Mutating a nanobody against a bacterial toxin 50 domain protein

The target is a bacterial toxin 50 domain-containing protein from Mobiluncus mulieris.

Target sequence: MSKPRSNLYDYDKKEPREVRGFTTAVHYGKQIKHMPGKKGYDPSKSPVTLDIVEIQRLIDRKAGTGKWCKPNKEVIDFRQIIGFFKDDSGIFALPTTRATIHYSKTGCHLVPAAPKE

Starting nanobody, numbered sequentially along the chain: QVQLQESGGGLVQPGGSLRLSCAASGFTINKYIMGWVRQAPGEGREWVSAISGENGSTYYADSVKGRFTIARDNVKNTLYLLMDSLKSDDTAVYYCARASRDSRNRGRPKAYWGQGTQVTVSS

All structures and binding outcomes here are computed predictions, and none has been measured.

In round 1, the binder receives Ile33→Ser in CDR1 and Ala111→Lys in CDR3. Ile33 rests against target Leu94, while Ala111 has no consistent partner. What follows is a predicted impairment of binding, so the starting design remains the baseline. The variant cannot be placed reliably on the target. Losing a hydrophobic contact may matter, but the two mutations cannot be judged separately.

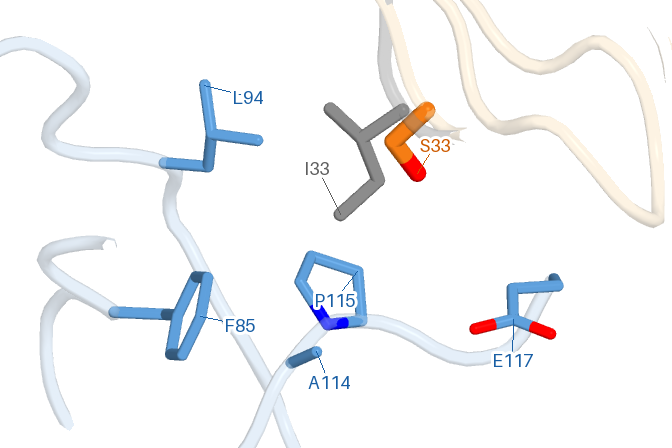
Ile33→Ser is overlaid on the earlier pose near target Leu94 and Pro115, with the old side chain gray, the new one orange and target residues blue. The close-ups each come from a single predicted structure, whose polar contacts are dashed; the text counts only contacts that most of the models share.

Round 2 makes Gly53→Met in CDR2, where the glycine grazes target Glu117. Predicted affinity is lower than the baseline's. No dependable pose emerges, though the loop may need glycine's small size or flexibility.

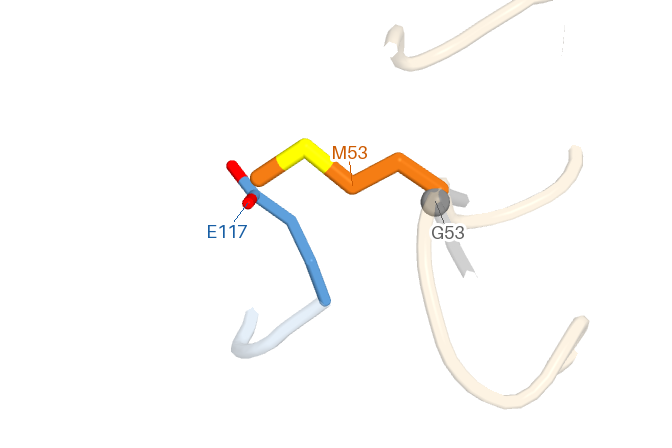
Gly53→Met is overlaid on the earlier pose beside target Glu117.

Round 3 returns to the binder's contact with target Leu94, using Ile33→Met. Taken on its own, this mutation is predicted to disfavor binding. Its contacts are uncertain, but since methionine is also hydrophobic, isoleucine's branched shape may be what suits the site.

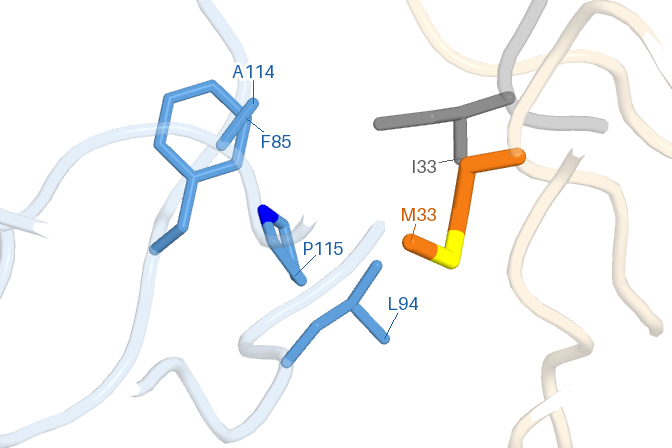
Ile33→Met is shown with target Phe85, Leu94 and Pro115.

In round 4, Tyr59→Leu replaces a CDR2 ring lying against target Pro95 and Pro115. The computed result is weaker binding, with no well-defined pose. Aromatic faces often stack favorably on prolines, an arrangement leucine probably cannot reproduce.

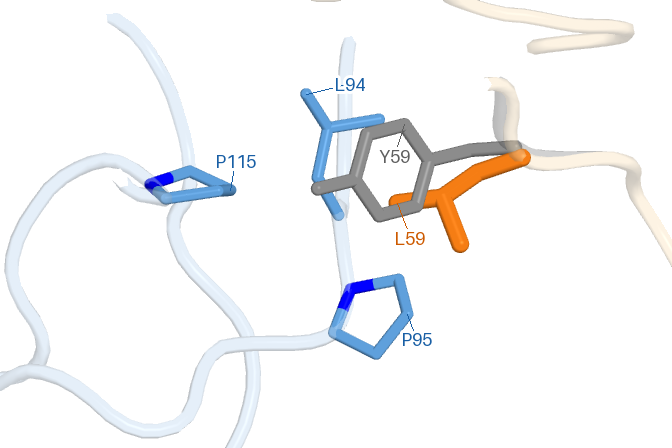
Tyr59→Leu is overlaid on the earlier pose near target Pro95 and Pro115.

Round 5 applies Glu54→Asp to a CDR2 residue that only brushes target Glu117. Predicted affinity is similar, and the baseline stands. Asp54 lies against target Lys116, but shortening the side chain while keeping its charge seems to matter little.

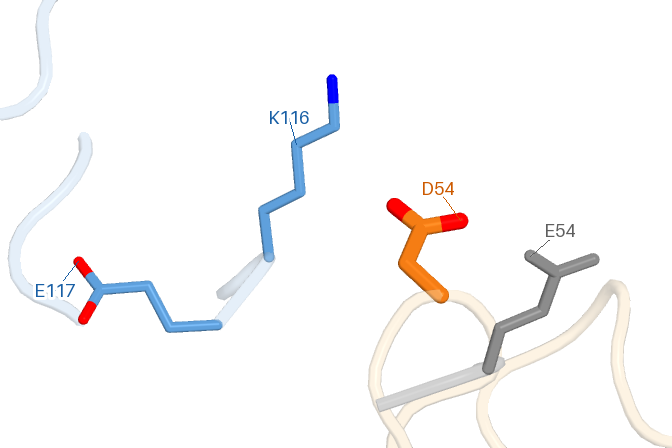
Glu54→Asp is shown with target Lys116 and Glu117.

Round 6 makes Ala99→Ile in CDR3, where the alanine meets target Asp87 and Phe92. By itself, the mutation is predicted to favor binding, and it enters the baseline. The binder shifts its pose, with Ile99 against target Phe92 and framework Arg45 now reaching target Ile91. A larger hydrophobic side chain plausibly covers the phenylalanine ring better.

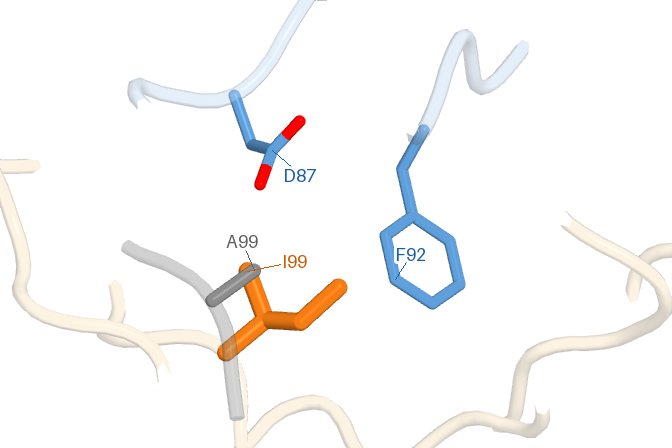
Ala99→Ile is shown with target Asp87 and Phe92.

Round 7 combines Ile99→Ala and Pro109→Gly in CDR3. Ile99 contacts target Phe92, and Pro109 just reaches target Asp88. Modelled binding suffers, so neither mutation is kept. The pose is uncertain. Undoing the previous gain could explain the result, leaving the glycine's effect unknown.

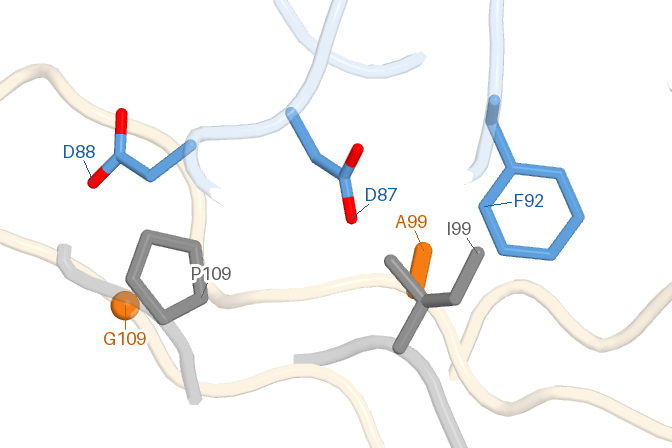
Ile99→Ala and Pro109→Gly are shown with target Asp87, Asp88 and Phe92.

Round 8 pairs Arg106→Pro with Pro109→Gly, both in CDR3. Arg106 has no stable partner, and Pro109 has only its light touch on target Asp88. Predicted affinity is far higher, and both mutations join the baseline.

Pro106 nestles against target Cys69 and Val75 and forms a backbone hydrogen bond with target Ala114, while the Gly109 backbone hydrogen-bonds to target Asp88. Binder Ile99 gains contact with target Asp87, and binder Arg101 meets target Ala114, although it also approaches the like charge of target Arg98. Proline restricts a backbone and glycine frees it, so together they may let the loop adopt a shape that fits this surface.

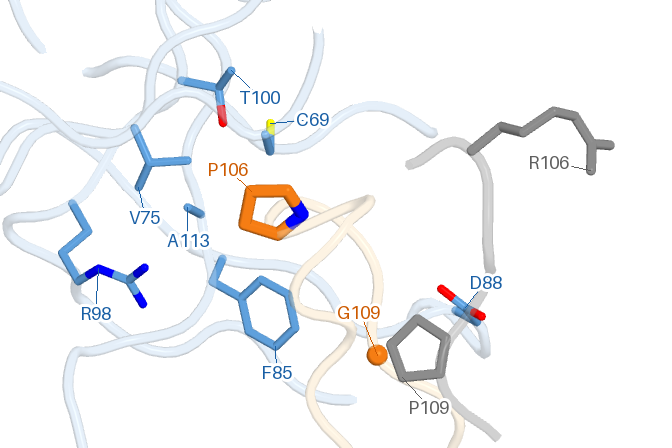
Arg106→Pro and Pro109→Gly are shown near target Cys69, Val75 and Asp88, with the old binder overlaid on the new pose.

Round 9 tests Asn55→Asp in CDR2, where the asparagine rests on target Glu117. On its own, the mutation appears neutral for predicted binding and is not retained. Asp55 skims target Lys116, and binder Glu54 gains a backbone hydrogen bond with target Glu117, perhaps offsetting the lost packing.

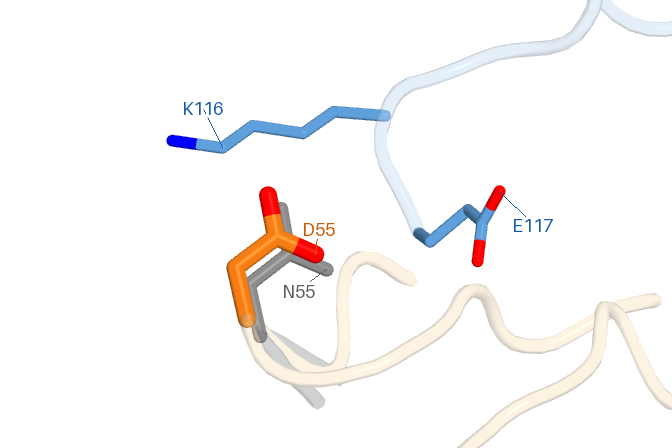
Asn55→Asp is shown with target Lys116 and Glu117.

In round 10, Asn55→Gly removes that same side chain from its place against target Glu117. No net effect on binding is predicted, and the baseline keeps Asn55. Glycine makes only glancing contact with Glu117, so both replacements suggest that this side chain contributes little.

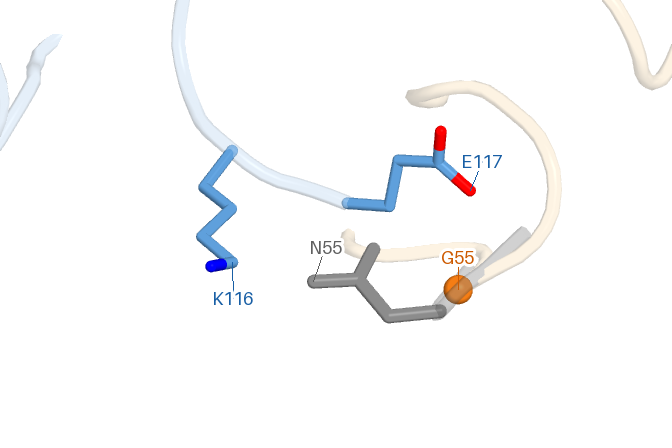
Asn55→Gly is shown with target Lys116 and Glu117.

Round 11 introduces Gly107→Asp in CDR3, where the glycine lies loosely beside target Phe85, Lys86, Pro112 and Ala113. Computed affinity is higher, and this variant becomes the baseline. Asp107 fits against target Thr100, Val111 and Ala113 and hydrogen-bonds to target His102. It probably fills unused space while giving the histidine a polar partner.

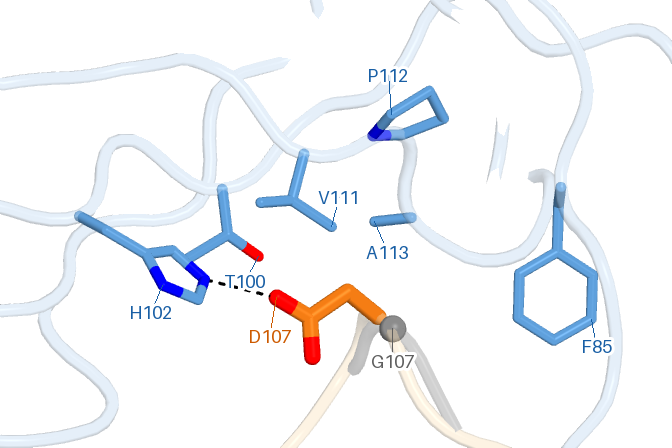
Gly107→Asp is shown with target Thr100, His102, Val111 and Ala113.

Round 12 makes Arg108→His and Gly109→Ser in CDR3. Both old residues hold target Asp88, the arginine through packing and a salt bridge, the glycine through its backbone. Taken together, the mutations are predicted to disfavor binding strongly. His108 offers a hydrogen bond in place of the salt bridge, Ser109 makes no lasting contact, and binder Trp47, Ile99 and Asp107 each lose some packing. A looser grip on Asp88 is the likely cause, though neither mutation can be singled out.

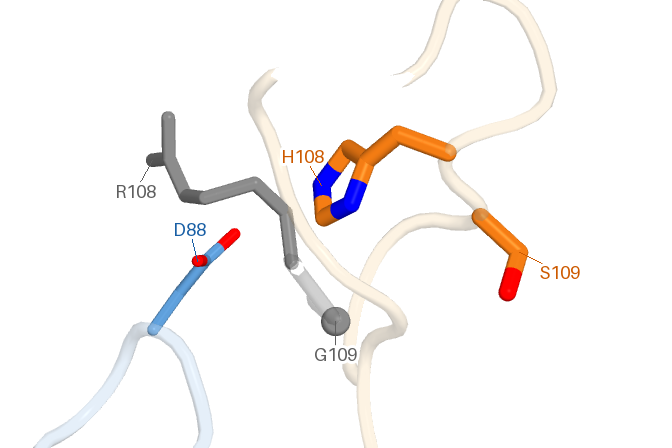
Arg108→His and Gly109→Ser are shown at target Asp88, with the old binder overlaid on the new pose.

In round 13, the binder is changed by Ile33→Leu and Gly109→Tyr, at its contacts with target Leu94 and Asp88 respectively. A large impairment of binding is predicted. Leu33 still meets Leu94, and Tyr109 keeps the backbone bonds while adding contacts with target Phe85, Asp87 and Ala114. Elsewhere, binder Pro106 gains target Lys70, but binder Asn105 loses its hydrogen bond to that lysine, and binder Ala50 and Ile99 part from target Phe92 and Asp87 respectively. These losses may outweigh the new packing, and either mutation could be responsible.

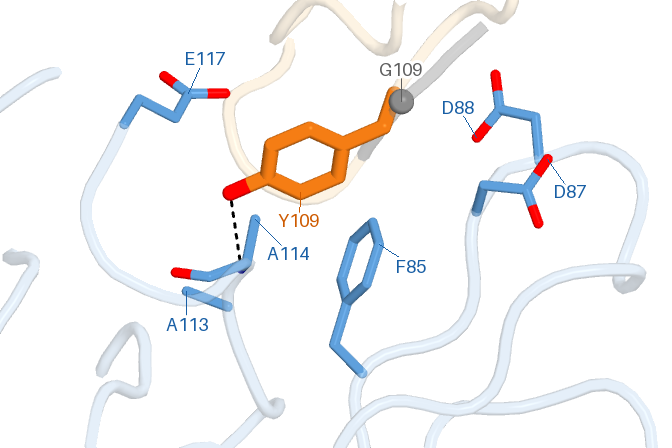
Gly109→Tyr is shown with target Phe85, Asp87, Asp88 and Ala114.

Round 14 puts Ser52→Arg and Tyr59→Arg into CDR2. Ser52 grazes target Lys116, while Tyr59 by now covers target Leu94, Pro95 and Pro115. Predicted affinity is far lower than the baseline's. Arg52 hydrogen-bonds to the Lys116 backbone, but Arg59 retains only Pro95. Binder Ile33 picks up Pro115, while binder Ala50 and Ile99 lose contacts. Loss of the aromatic ring would fit round 4, although Arg52 may share the blame.

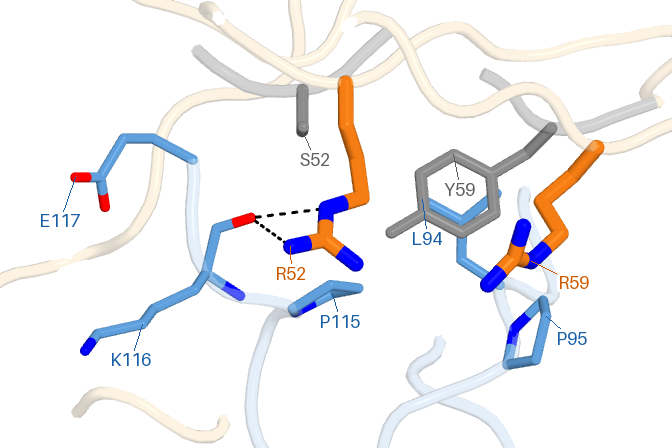
Ser52→Arg and Tyr59→Arg are shown with target Leu94, Pro95, Pro115 and Lys116.

Round 15 combines Ala50→Met in CDR2 with Pro106→Val in CDR3. Ala50 sits against target Phe92 and Leu94, and Pro106 engages target Cys69, Val75 and Ala114. As a pair, the mutations are expected to disfavor binding greatly. Without a reliable pose, crowding by methionine and loss of proline's rigidity both remain conjectures.

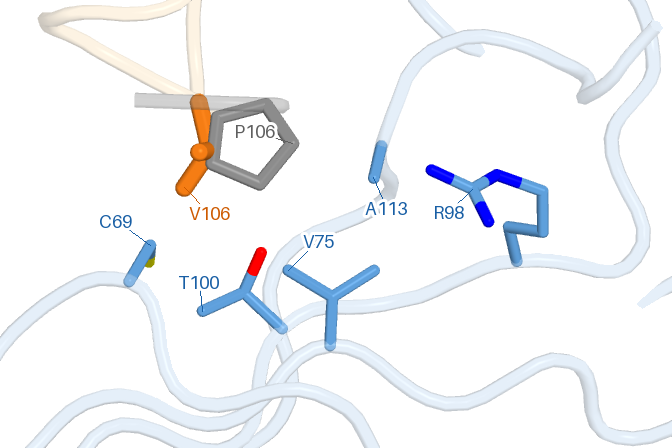
Pro106→Val is shown with target Cys69 and Val75.

Round 16 makes the reversion Pro106→Arg alone, again removing the proline from target Cys69, Val75 and Ala114. What follows is a steep fall in predicted binding. Arg106 finds no steady partner and the pose shifts, separating binder Trp47, Ile99 and Asn105 from target Ala93, Phe85 and Lys70 respectively. Because Gly109 is still present, this isolates a contribution from the proline, probably through both packing and loop shape.

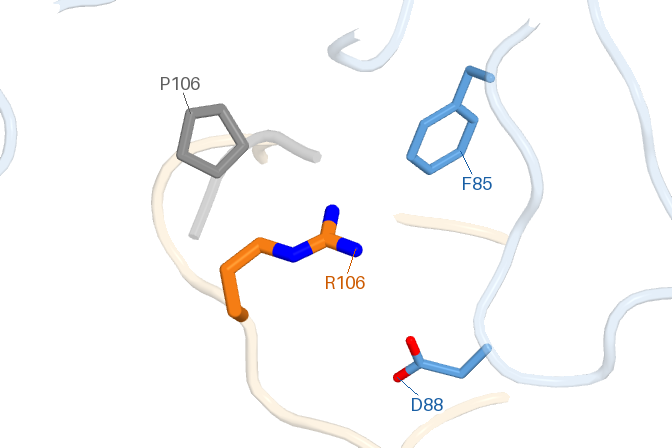
Pro106→Arg is shown with target Phe85 and Asp88, with the old binder overlaid on the new pose.

Round 17 tries Ser52→Asp at the binder's light contact with target Lys116. Modelled affinity is similar, leaving the baseline unchanged. Asp52 only brushes target Pro115 and Lys116, apparently gaining little from the nearby positive charge.

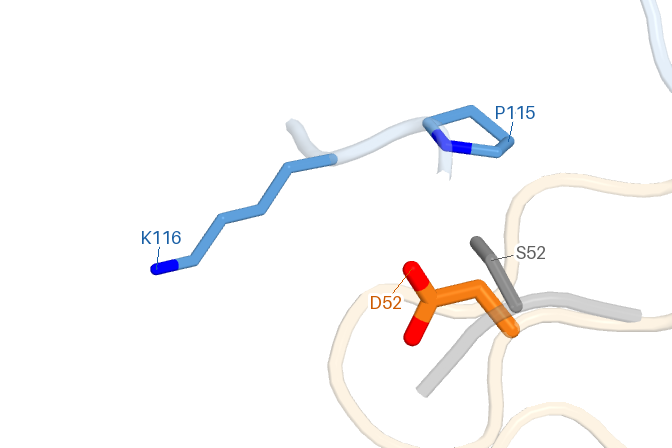
Ser52→Asp is shown with target Pro115 and Lys116.

Round 18 makes Gly35→Val in CDR1, where the glycine scarcely reaches target Phe92. Taken alone, it is predicted to disfavor binding strongly. Val35 contacts target Phe92 and Leu94, and binder Asn105 gains a hydrogen bond to target Lys73. However, binder Trp47, Ala50 and Tyr59 lose target Ile91, Phe92 and Leu94 respectively. The added bulk seems to displace the surrounding packing.

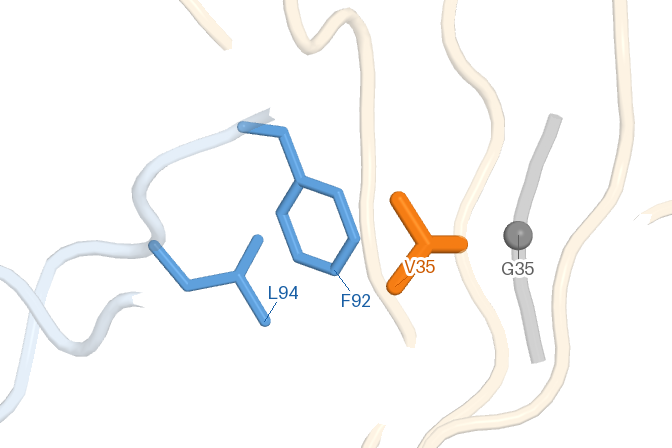
Gly35→Val is shown with target Phe92 and Leu94.

In round 19, Gly35→Lys changes the same glycine beside target Phe92. The predicted consequence is much weaker binding. Lys35 forms a salt bridge with target Asp87 and a hydrogen bond with target Ser89, but framework Val37 loses target Phe92, and framework Trp47 loses target Ile91 and Ala93. Since hydrophobic and charged replacements both disturb their neighbors, lack of room is the likely explanation.

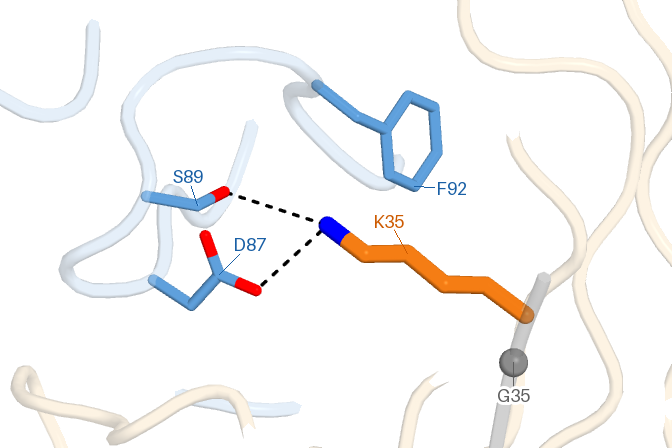
Gly35→Lys is shown with target Asp87, Ser89 and Phe92.

The best design overall is the baseline set in round 11. It carries Ala99→Ile, Arg106→Pro, Gly107→Asp and Pro109→Gly, all in CDR3, and is predicted to bind far better than the starting nanobody, with a confidently modelled interface.

Final sequence: QVQLQESGGGLVQPGGSLRLSCAASGFTINKYIMGWVRQAPGEGREWVSAISGENGSTYYADSVKGRFTIARDNVKNTLYLLMDSLKSDDTAVYYCARISRDSRNPDRGKAYWGQGTQVTVSS

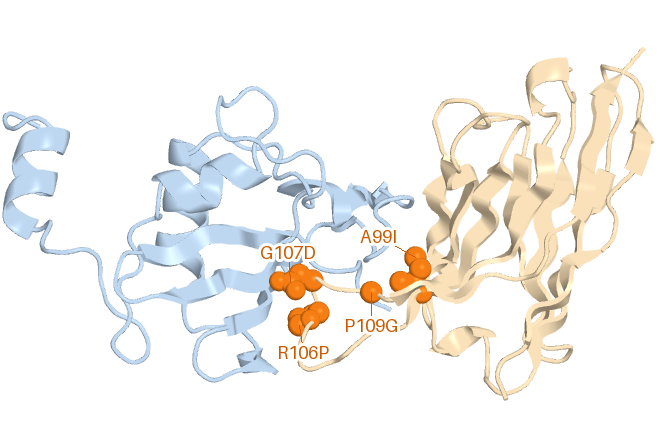
The final complex has the target in pale blue and the binder in pale orange, with the mutated side chains as orange spheres.

For this target, the predictions favor a binder that cradles target Ile91, Phe92 and Leu94 in a largely hydrophobic surface. Framework Val37, Trp47 and Trp113 supply it together with small Ala50 and Ala97 and branched Ile33 and Ile99, while aromatic Tyr59 extends it over target Pro95 and Pro115. They also favor a closely fitted CDR3, with Pro106 against target Cys69 and Val75, Asp107 bonded to target His102, and Arg108 and the Gly109 backbone holding target Asp88.

Binder positions 52, 54 and 55 tolerate the small replacements tried, without predicted gain. The predictions argue against adding bulk at Gly35, replacing Pro106, or giving up Ile33 or the Tyr59 ring, and, on evidence from paired mutations only, against altering Ala50, Arg108 or Gly109. A new contact is unlikely to help if it displaces the packing around target Phe92.